Interviewer: The target is the DUF7344 domain-containing protein.
Target sequence: MTQPTQDGTRPYLGKEHLTESEYHGVLAAERRRITLRILAELTETVELNDLATIVSKREDKGVDPEHIALTLHHTHLPKMSDIGVINYDPDTTRVELHP
Starting binder, 64 residues: MTTREVLETLSTGELLDIVERHEYYVRNGKKPPSPDAREVAAMALEVYDAQMAAKRKAAGISNQ

Computed backbone of the complex, before any changes:
């Protein structure tokens, strides 16, 4: 268990210094931020592949939706669901924003 | 496209992210998000290893 350290720092992702592991996490966080923004714009559940298509267009980097869907399914959506910001049903691949 | 074909389009970092996320589930005794997660992580690692081998070969480091 990560215990709260002594004061002095805010132990969240606001640090300027990044290791390679933290740098990778920041890159993943960008796609998560885009995904959250899209989900906030939608008022209904959305299927993973439809979401990936929208993310692909929003990122506008020529990345295929299938590439994005695979990363959403196996890393991003589970991470976001674990912290309670979304509901993700991996069996039906339906996604919605938590209130 | 097949799952392997999609994985082959990912960067080295994205492949590692998939592998590390699965290891997190195993290490912490958590259920993976899908029944295919173990298979996908195994394929991601294979693709990662192939990418690294290709990079070493291009750099002249490979032990062929």
Structures and binding effects alike are read from a structure prediction model's assessment of the interface; none of them is measured. The first variant is R21H + A37V. What do these binder residues do beforehand, and what follows?

Designer: R21 sits in the binder's helix 2 and A37 in helix 3. The starting design has no dependable predicted placement on the target, so neither residue has contacts that can be read. The variant ranks lower than the reference, and the starting design stays in place. The new pose is just as uncertain, so the contacts offer no explanation. R21H does give up most of a positive charge, but whether that matters here can't be told.

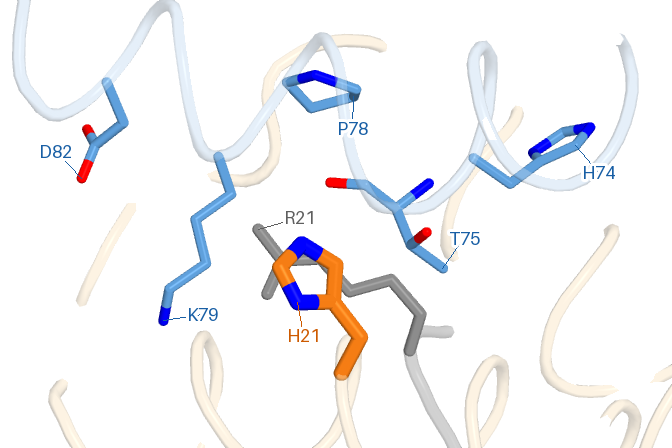
R21H in close-up, with the old side chain gray, the new one orange and target residues H74, T75, P78, K79 and D82 blue. Each close-up shows one of several predicted models, with close polar atoms joined by dashes; the text follows the consensus of the predictions, so the two can differ.

Interviewer: Next is L10A + D17W, a smaller residue at one position and a much larger one at the other. How does it fare?

Designer: L10 lies in the loop between helices 1 and 2, and D17 is in helix 2. Their contacts in the reference are still unreadable. The predicted effect is negative, and neither replacement is kept. With no trustworthy pose before or after, the loss can't be assigned to the trimmed L10 or to the bulky, uncharged W17.

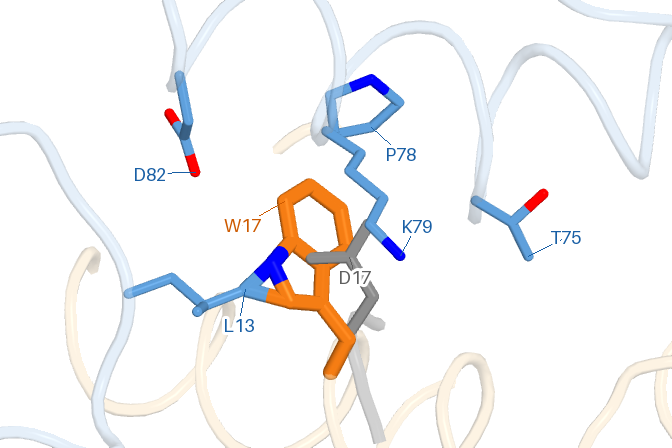
D17W in close-up, with the old binder laid onto the new pose and target residues T75, P78, K79 and D82 among those drawn.

Interviewer: T9H is a single replacement. Where is T9, and what changes?

Designer: It is near the end of helix 1, again with no readable contact beforehand. This variant ranks far higher, so H9 enters the reference. The predicted pose also becomes readable, with H9 resting against target H67. A plausible inference is that the larger, aromatic side chain offers H67 more surface than threonine does, though one contact hardly accounts for so large a gain.

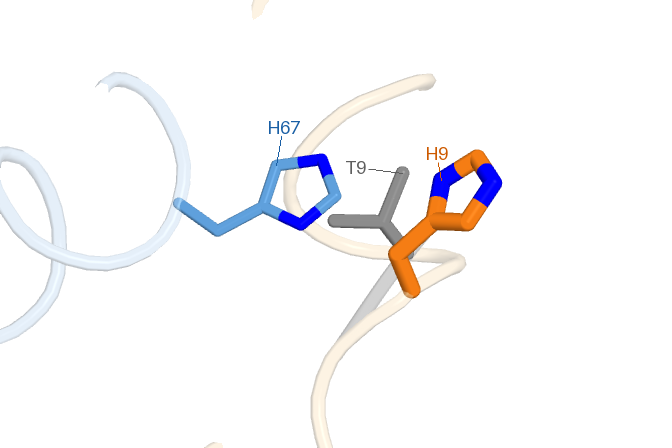
T9H in close-up, beside target residue H67.

Interviewer: With a readable pose, R21 can be looked at again. The variant is R21A + S34A. What is at stake?

Designer: R21 lies along target T75, P78 and K79 and forms a salt bridge with target D82. S34, in the loop before helix 3, hydrogen-bonds to target H73. Without them the variant ranks far lower, and the reference is unchanged. A21 keeps only T75, while A34 still touches H73. Binder K30 picks up a salt bridge with D82, and V6 loses its contact with target E66. The likely reason is the loss of R21's charge and reach, which K30 doesn't make up for, but the pair leaves each share open.

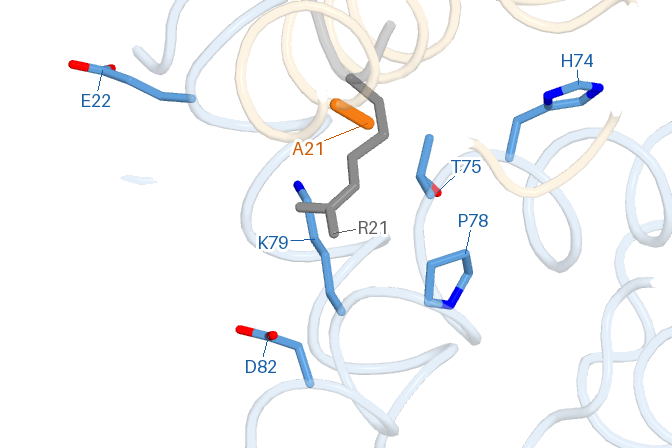
R21A in close-up, with target residues T75, P78, K79 and D82 among those drawn.

Interviewer: I18Y puts an aromatic ring in the middle of helix 2. What does I18 touch?

Designer: It nestles against target L70, H74 and T75. The predicted effect of the replacement is strongly negative, so I18 stays. The variant has no dependable pose, hence no new contacts to compare. Tyrosine is larger than isoleucine and carries a polar hydroxyl, so it probably suits this contact less well.

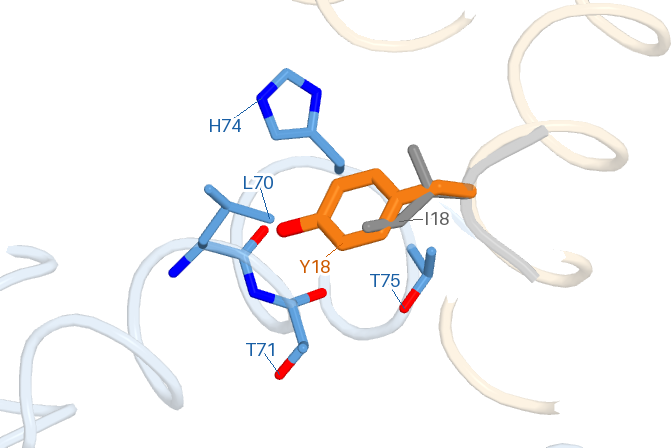
I18Y in close-up, with the variant laid onto the reference pose near target residues L70, T71, H74 and T75.

Interviewer: The same position takes a polar side chain in D17T + I18Q. What does the neighbor contribute?

Designer: D17 only grazes target T75, whereas I18 has the fuller contact with L70, H74 and T75. Far below the reference is where this variant ranks, and both original residues remain. Its placement is unreliable too. Glutamine's polar end is a poor match for a greasy neighbor such as L70, which may explain the drop, although D17T could contribute.

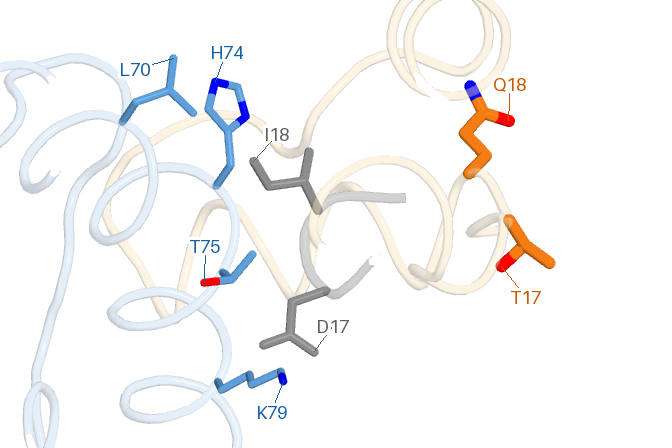
D17T and I18Q in close-up, with the variant laid onto the reference pose near target residues L70, H74, T75 and K79.

Interviewer: And a shorter polar residue, in I18N + A37H?

Designer: I18 has the same three target neighbors as before, and A37 in helix 3 has a marginal contact with target H74. The variant ranks far lower, and neither replacement is carried forward. No reliable contacts can be read for N18 or H37. Asparagine is polar and has less hydrophobic surface than isoleucine, a likely handicap beside L70, but A37H isn't tested separately.

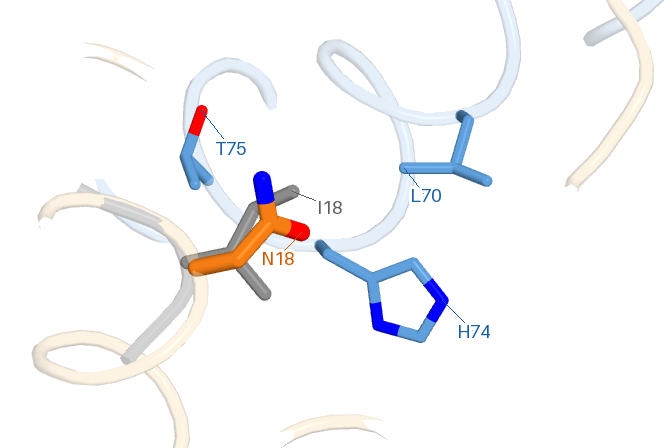
I18N in close-up, with the variant laid onto the reference pose near target residues L70, H74 and T75.

Interviewer: L10I + Y24R keeps position 10 hydrophobic. What do the two old residues do?

Designer: L10 sits against target H67 and T71. Y24, in helix 2, is at the fringe of target D82. The predicted effect is negative, and by a large margin, so L10 and Y24 stay. The model finds no dependable pose for the variant. Simple chemistry doesn't explain this one: isoleucine is still hydrophobic, and an arginine near D82 might be expected to help.

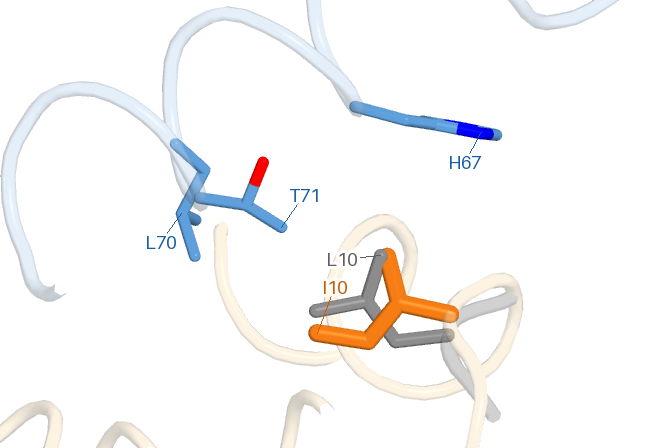
L10I in close-up, with the variant laid onto the reference pose near target residues H67, L70 and T71.

Interviewer: Now two neighbors change together, H9M + L10P. What do they hold?

Designer: Both meet target H67, and L10 also reaches T71. The variant ranks far lower than the reference, which keeps H9 and L10. Its contacts can't be read with any confidence. Proline is rigid and smaller than leucine, so it may disturb the loop as well as shrink the contact, but H9M changes at the same time and the blame can't be divided.

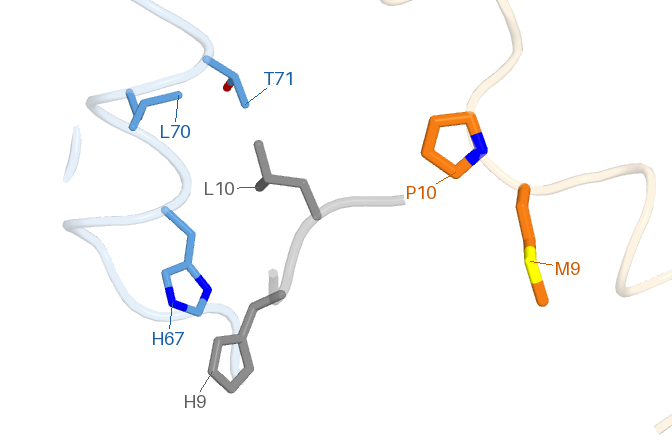
H9M and L10P in close-up, with the variant laid onto the reference pose near target residues H67, L70 and T71.

Interviewer: Position 10 comes up again in L10M + S34A. Is the starting point the same?

Designer: Yes: L10 against target H67 and T71, and S34 hydrogen-bonded to target H73. This variant ranks higher, and both M10 and A34 join the reference. M10 touches H67, T71 and now L70, while A34 rests on H73 without the hydrogen bond. Elsewhere, binder T12 hydrogen-bonds to target E20, the backbone of G13 does so to target H24, and E14 touches H24. H9 loses H67, and R21 loses P78. Methionine's long, flexible, hydrophobic side chain probably suits the patch around L70, though the pair isn't separated.

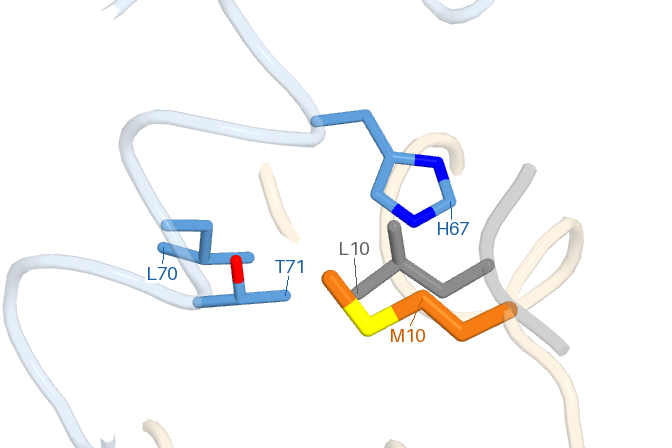
L10M in close-up, with target residues H67, L70 and T71.

Interviewer: K55Y moves to helix 3. What does the lysine do there?

Designer: K55 forms a salt bridge with target E20. Its replacement ranks lower, so the lysine stays. Y55 has no lasting contact with the target, although binder Y25 gains one with target D82. The probable cause is the lost positive charge opposite E20, which tyrosine can't replace.

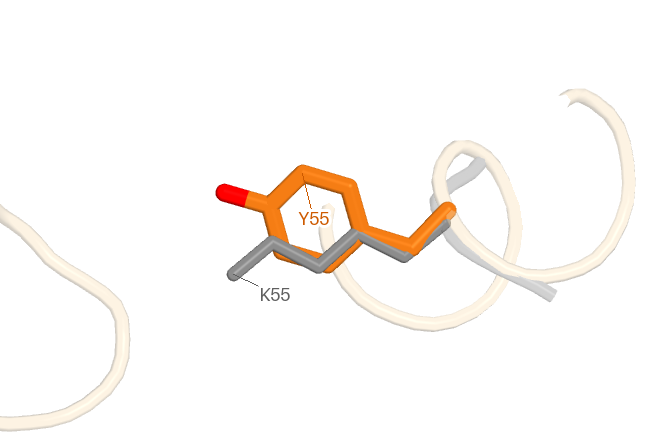
K55Y in close-up, with the old binder laid onto the new pose and no target residue near enough to be drawn.

Interviewer: T3F places a large hydrophobic residue near the start of helix 1. What is T3 near?

Designer: It has a slight contact with target L70. The predicted effect of T3F is strongly negative, and T3 is retained. The variant's pose isn't dependable. A hydrophobic ring near L70 could sound attractive, so the contacts don't explain the result; phenylalanine's extra bulk is one possible difficulty.

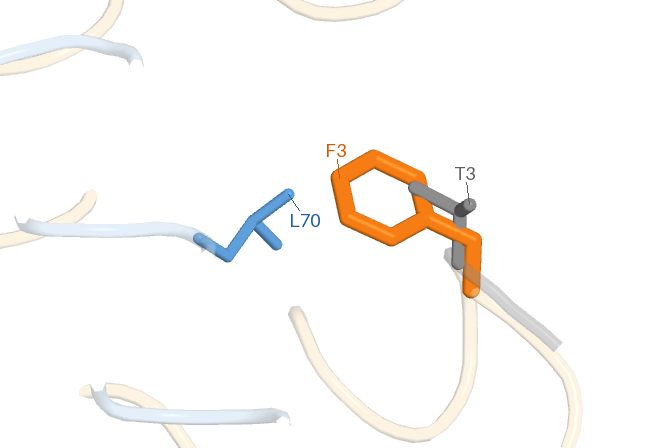
T3F in close-up, with the variant laid onto the reference pose near target residue L70.

Interviewer: Next comes L7N + Y25R, with one replacement in each of the first two helices.

Designer: L7 rests on target L70. Y25 lies against target P78 and hydrogen-bonds to target D82. The variant falls far below the reference, and neither replacement is kept. No trustworthy new contacts emerge. Polar N7 is likely a poorer partner for L70 than leucine, but the effect of Y25R can't be separated from it.

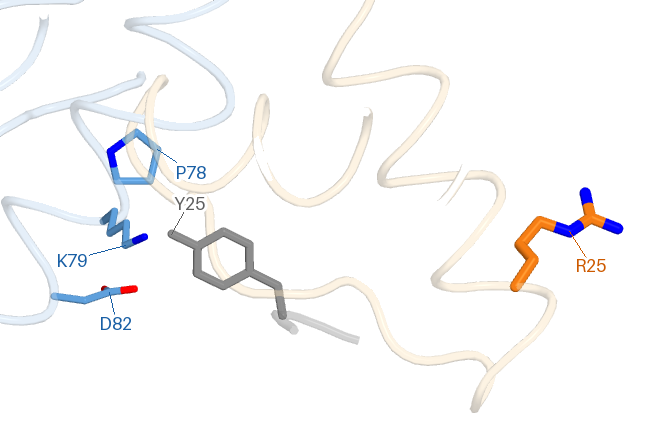
Y25R in close-up, with the variant laid onto the reference pose near target residues P78, K79 and D82.

Interviewer: V6S + K55S swaps a hydrophobic residue and a charged one for serine. What goes away?

Designer: V6, in helix 1, touches target E66, H67 and L70, and K55 still has its salt bridge with target E20. Much lower is the rank of this variant, so V6 and K55 remain. The pose is again uncertain. Serine offers neither valine's hydrophobic surface nor lysine's charge, and either loss, or both, could be responsible.

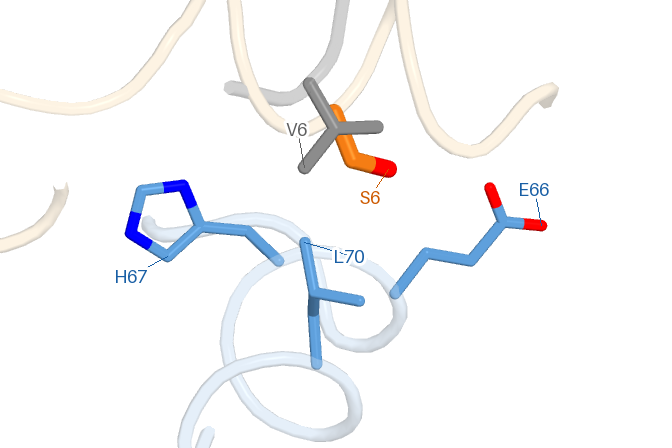
V6S in close-up, with target residues E66, H67 and L70.

Interviewer: P33V + A34S returns position 34 to its starting residue. What do P33 and A34 touch?

Designer: Both are in the loop before helix 3. P33 lies against target P78 and P90, and A34 against target H73. The variant ranks far higher, and V33 and S34 enter the reference. V33 gives up P90 but touches H73 and P78, S34 regains its hydrogen bond to H73, and binder Y25 meets target D82. A hydrophobic residue beside a small polar one appears to suit H73, though the pair doesn't show which matters more.

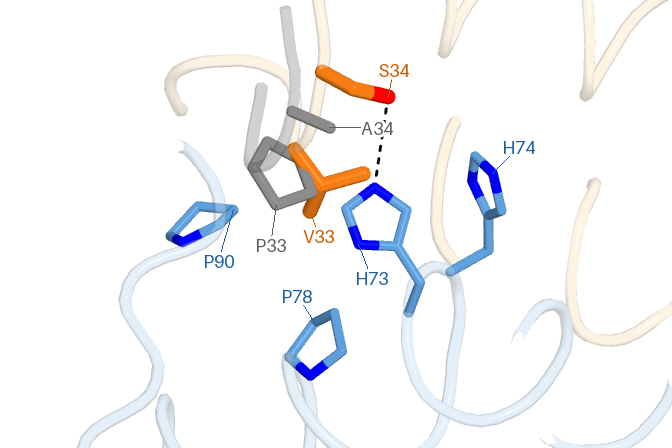
P33V and A34S in close-up, with target residues H73, H74, P78 and P90.

Interviewer: H9Y + S34L enlarges both side chains. What do they start with?

Designer: H9 now has only a faint contact with target H67, and S34 holds its hydrogen bond to target H73. The predicted effect is negative and large; H9 and S34 stay. No reliable pose shows where Y9 and L34 would go. Leucine can't make the side-chain hydrogen bond that serine can, a plausible part of the loss, with H9Y's share unknown.

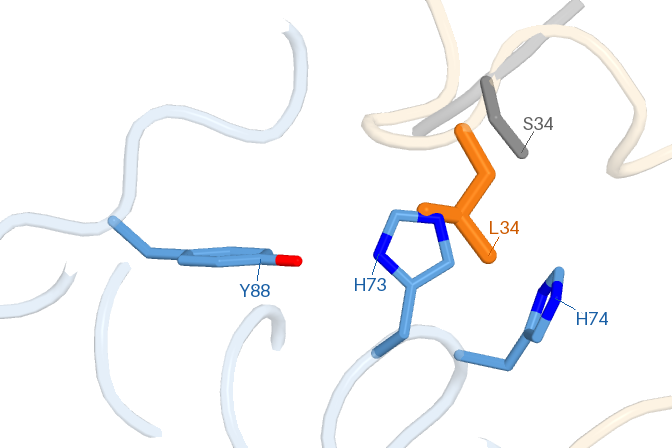
S34L in close-up, with the variant laid onto the reference pose near target residues H73, H74 and Y88.

Interviewer: In H9T + Y25D, position 9 goes back to threonine. What does Y25 bring by this stage?

Designer: Y25 touches target P78 and D82 and hydrogen-bonds to D82, while H9 still only brushes target H67. The variant ranks higher, and T9 and D25 are carried forward. T9 hydrogen-bonds to H67, V33 gains target H74, and R21 no longer sits close to the like charge of target K79. D25 has no lasting contact. The new hydrogen bond and the eased repulsion may outweigh what Y25 gave, but the contacts don't show that D25 itself helps.

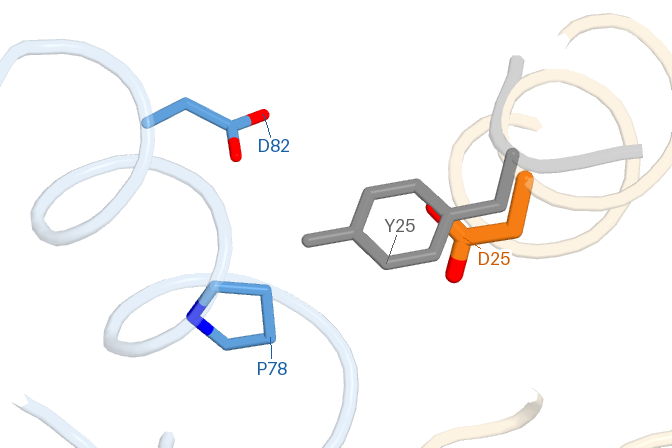
Y25D in close-up, with target residues P78 and D82.

Interviewer: R21K + K31V keeps the charge at one position and removes it at the other. What are the old contacts?

Designer: R21 touches target T75 and P78 and forms a salt bridge with target D82. K31, in the loop after helix 2, forms one with target D91. The variant ranks far lower, so R21 and K31 stay. K21 keeps all of R21's contacts and adds target K79, V31 has no steady contact, and D25 comes close to the like charge of D82. The lost K31–D91 salt bridge is a likely contributor, though R21K can't be cleared.

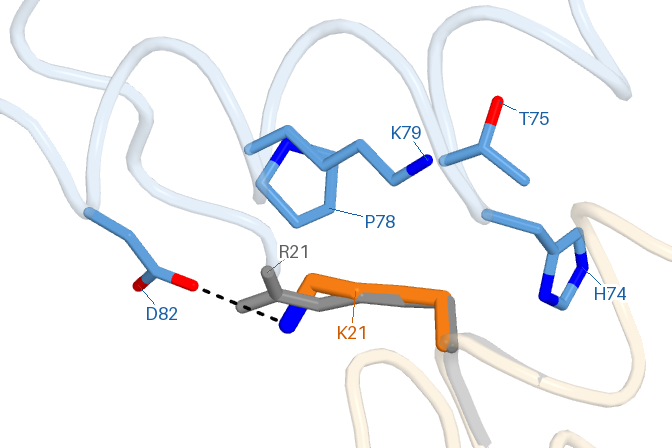
R21K in close-up, with the old binder laid onto the new pose and target residues H74, T75, P78, K79 and D82.

Interviewer: Which design is the overall best, then?

Designer: The H9T + Y25D variant, which ranks far higher than the start and has a confident predicted interface. Since positions 9 and 34 are back to their starting residues, it differs from the start only by L10M, Y25D and P33V.
Final binder: MTTREVLETMSTGELLDIVERHEYDVRNGKKPVSPDAREVAAMALEVYDAQMAAKRKAAGISNQ

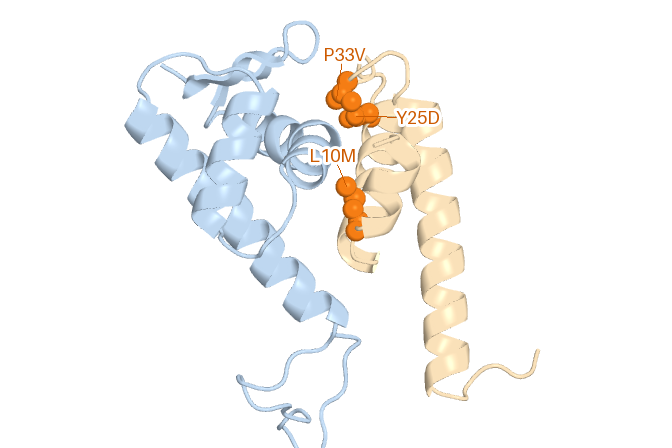
The whole final complex, with the target pale blue, the binder pale orange and the side chains that differ from the start as orange spheres.

Interviewer: What does this target want from a binder?

Designer: The predictions favor a hydrophobic strip flanked by charges. I18 is the clearest case: it meets target H74 and T75 in the final pose, and tyrosine, glutamine and asparagine there all rank far lower, though only tyrosine is tested alone. V6, L7 and M10 cover target H67, L70 and T71. Methionine is the favored residue at position 10, with the caution that every change there comes with a partner.

Around that strip, positive side chains face acidic target residues: R21 and K30 pair with D82, K31 with D91 and K55 with E20. The K55Y result supports keeping a positive charge at 55; the evidence for R21 and K31 comes from paired replacements, and K30 is never varied. At target H73, V33 and S34 make a favorable pair, but alanine at 34 is also tolerated alongside L10M.

Position 9 is less settled, since histidine helps at first and threonine is favored later, alongside Y25D. What the predictions advise against is polar or oversized residues at 18, a large ring at 3, and the loss of positive charge opposite E20. D25 is best treated as an open question: it belongs to the best design, yet it has no steady contact of its own and can lie near D82, a like charge.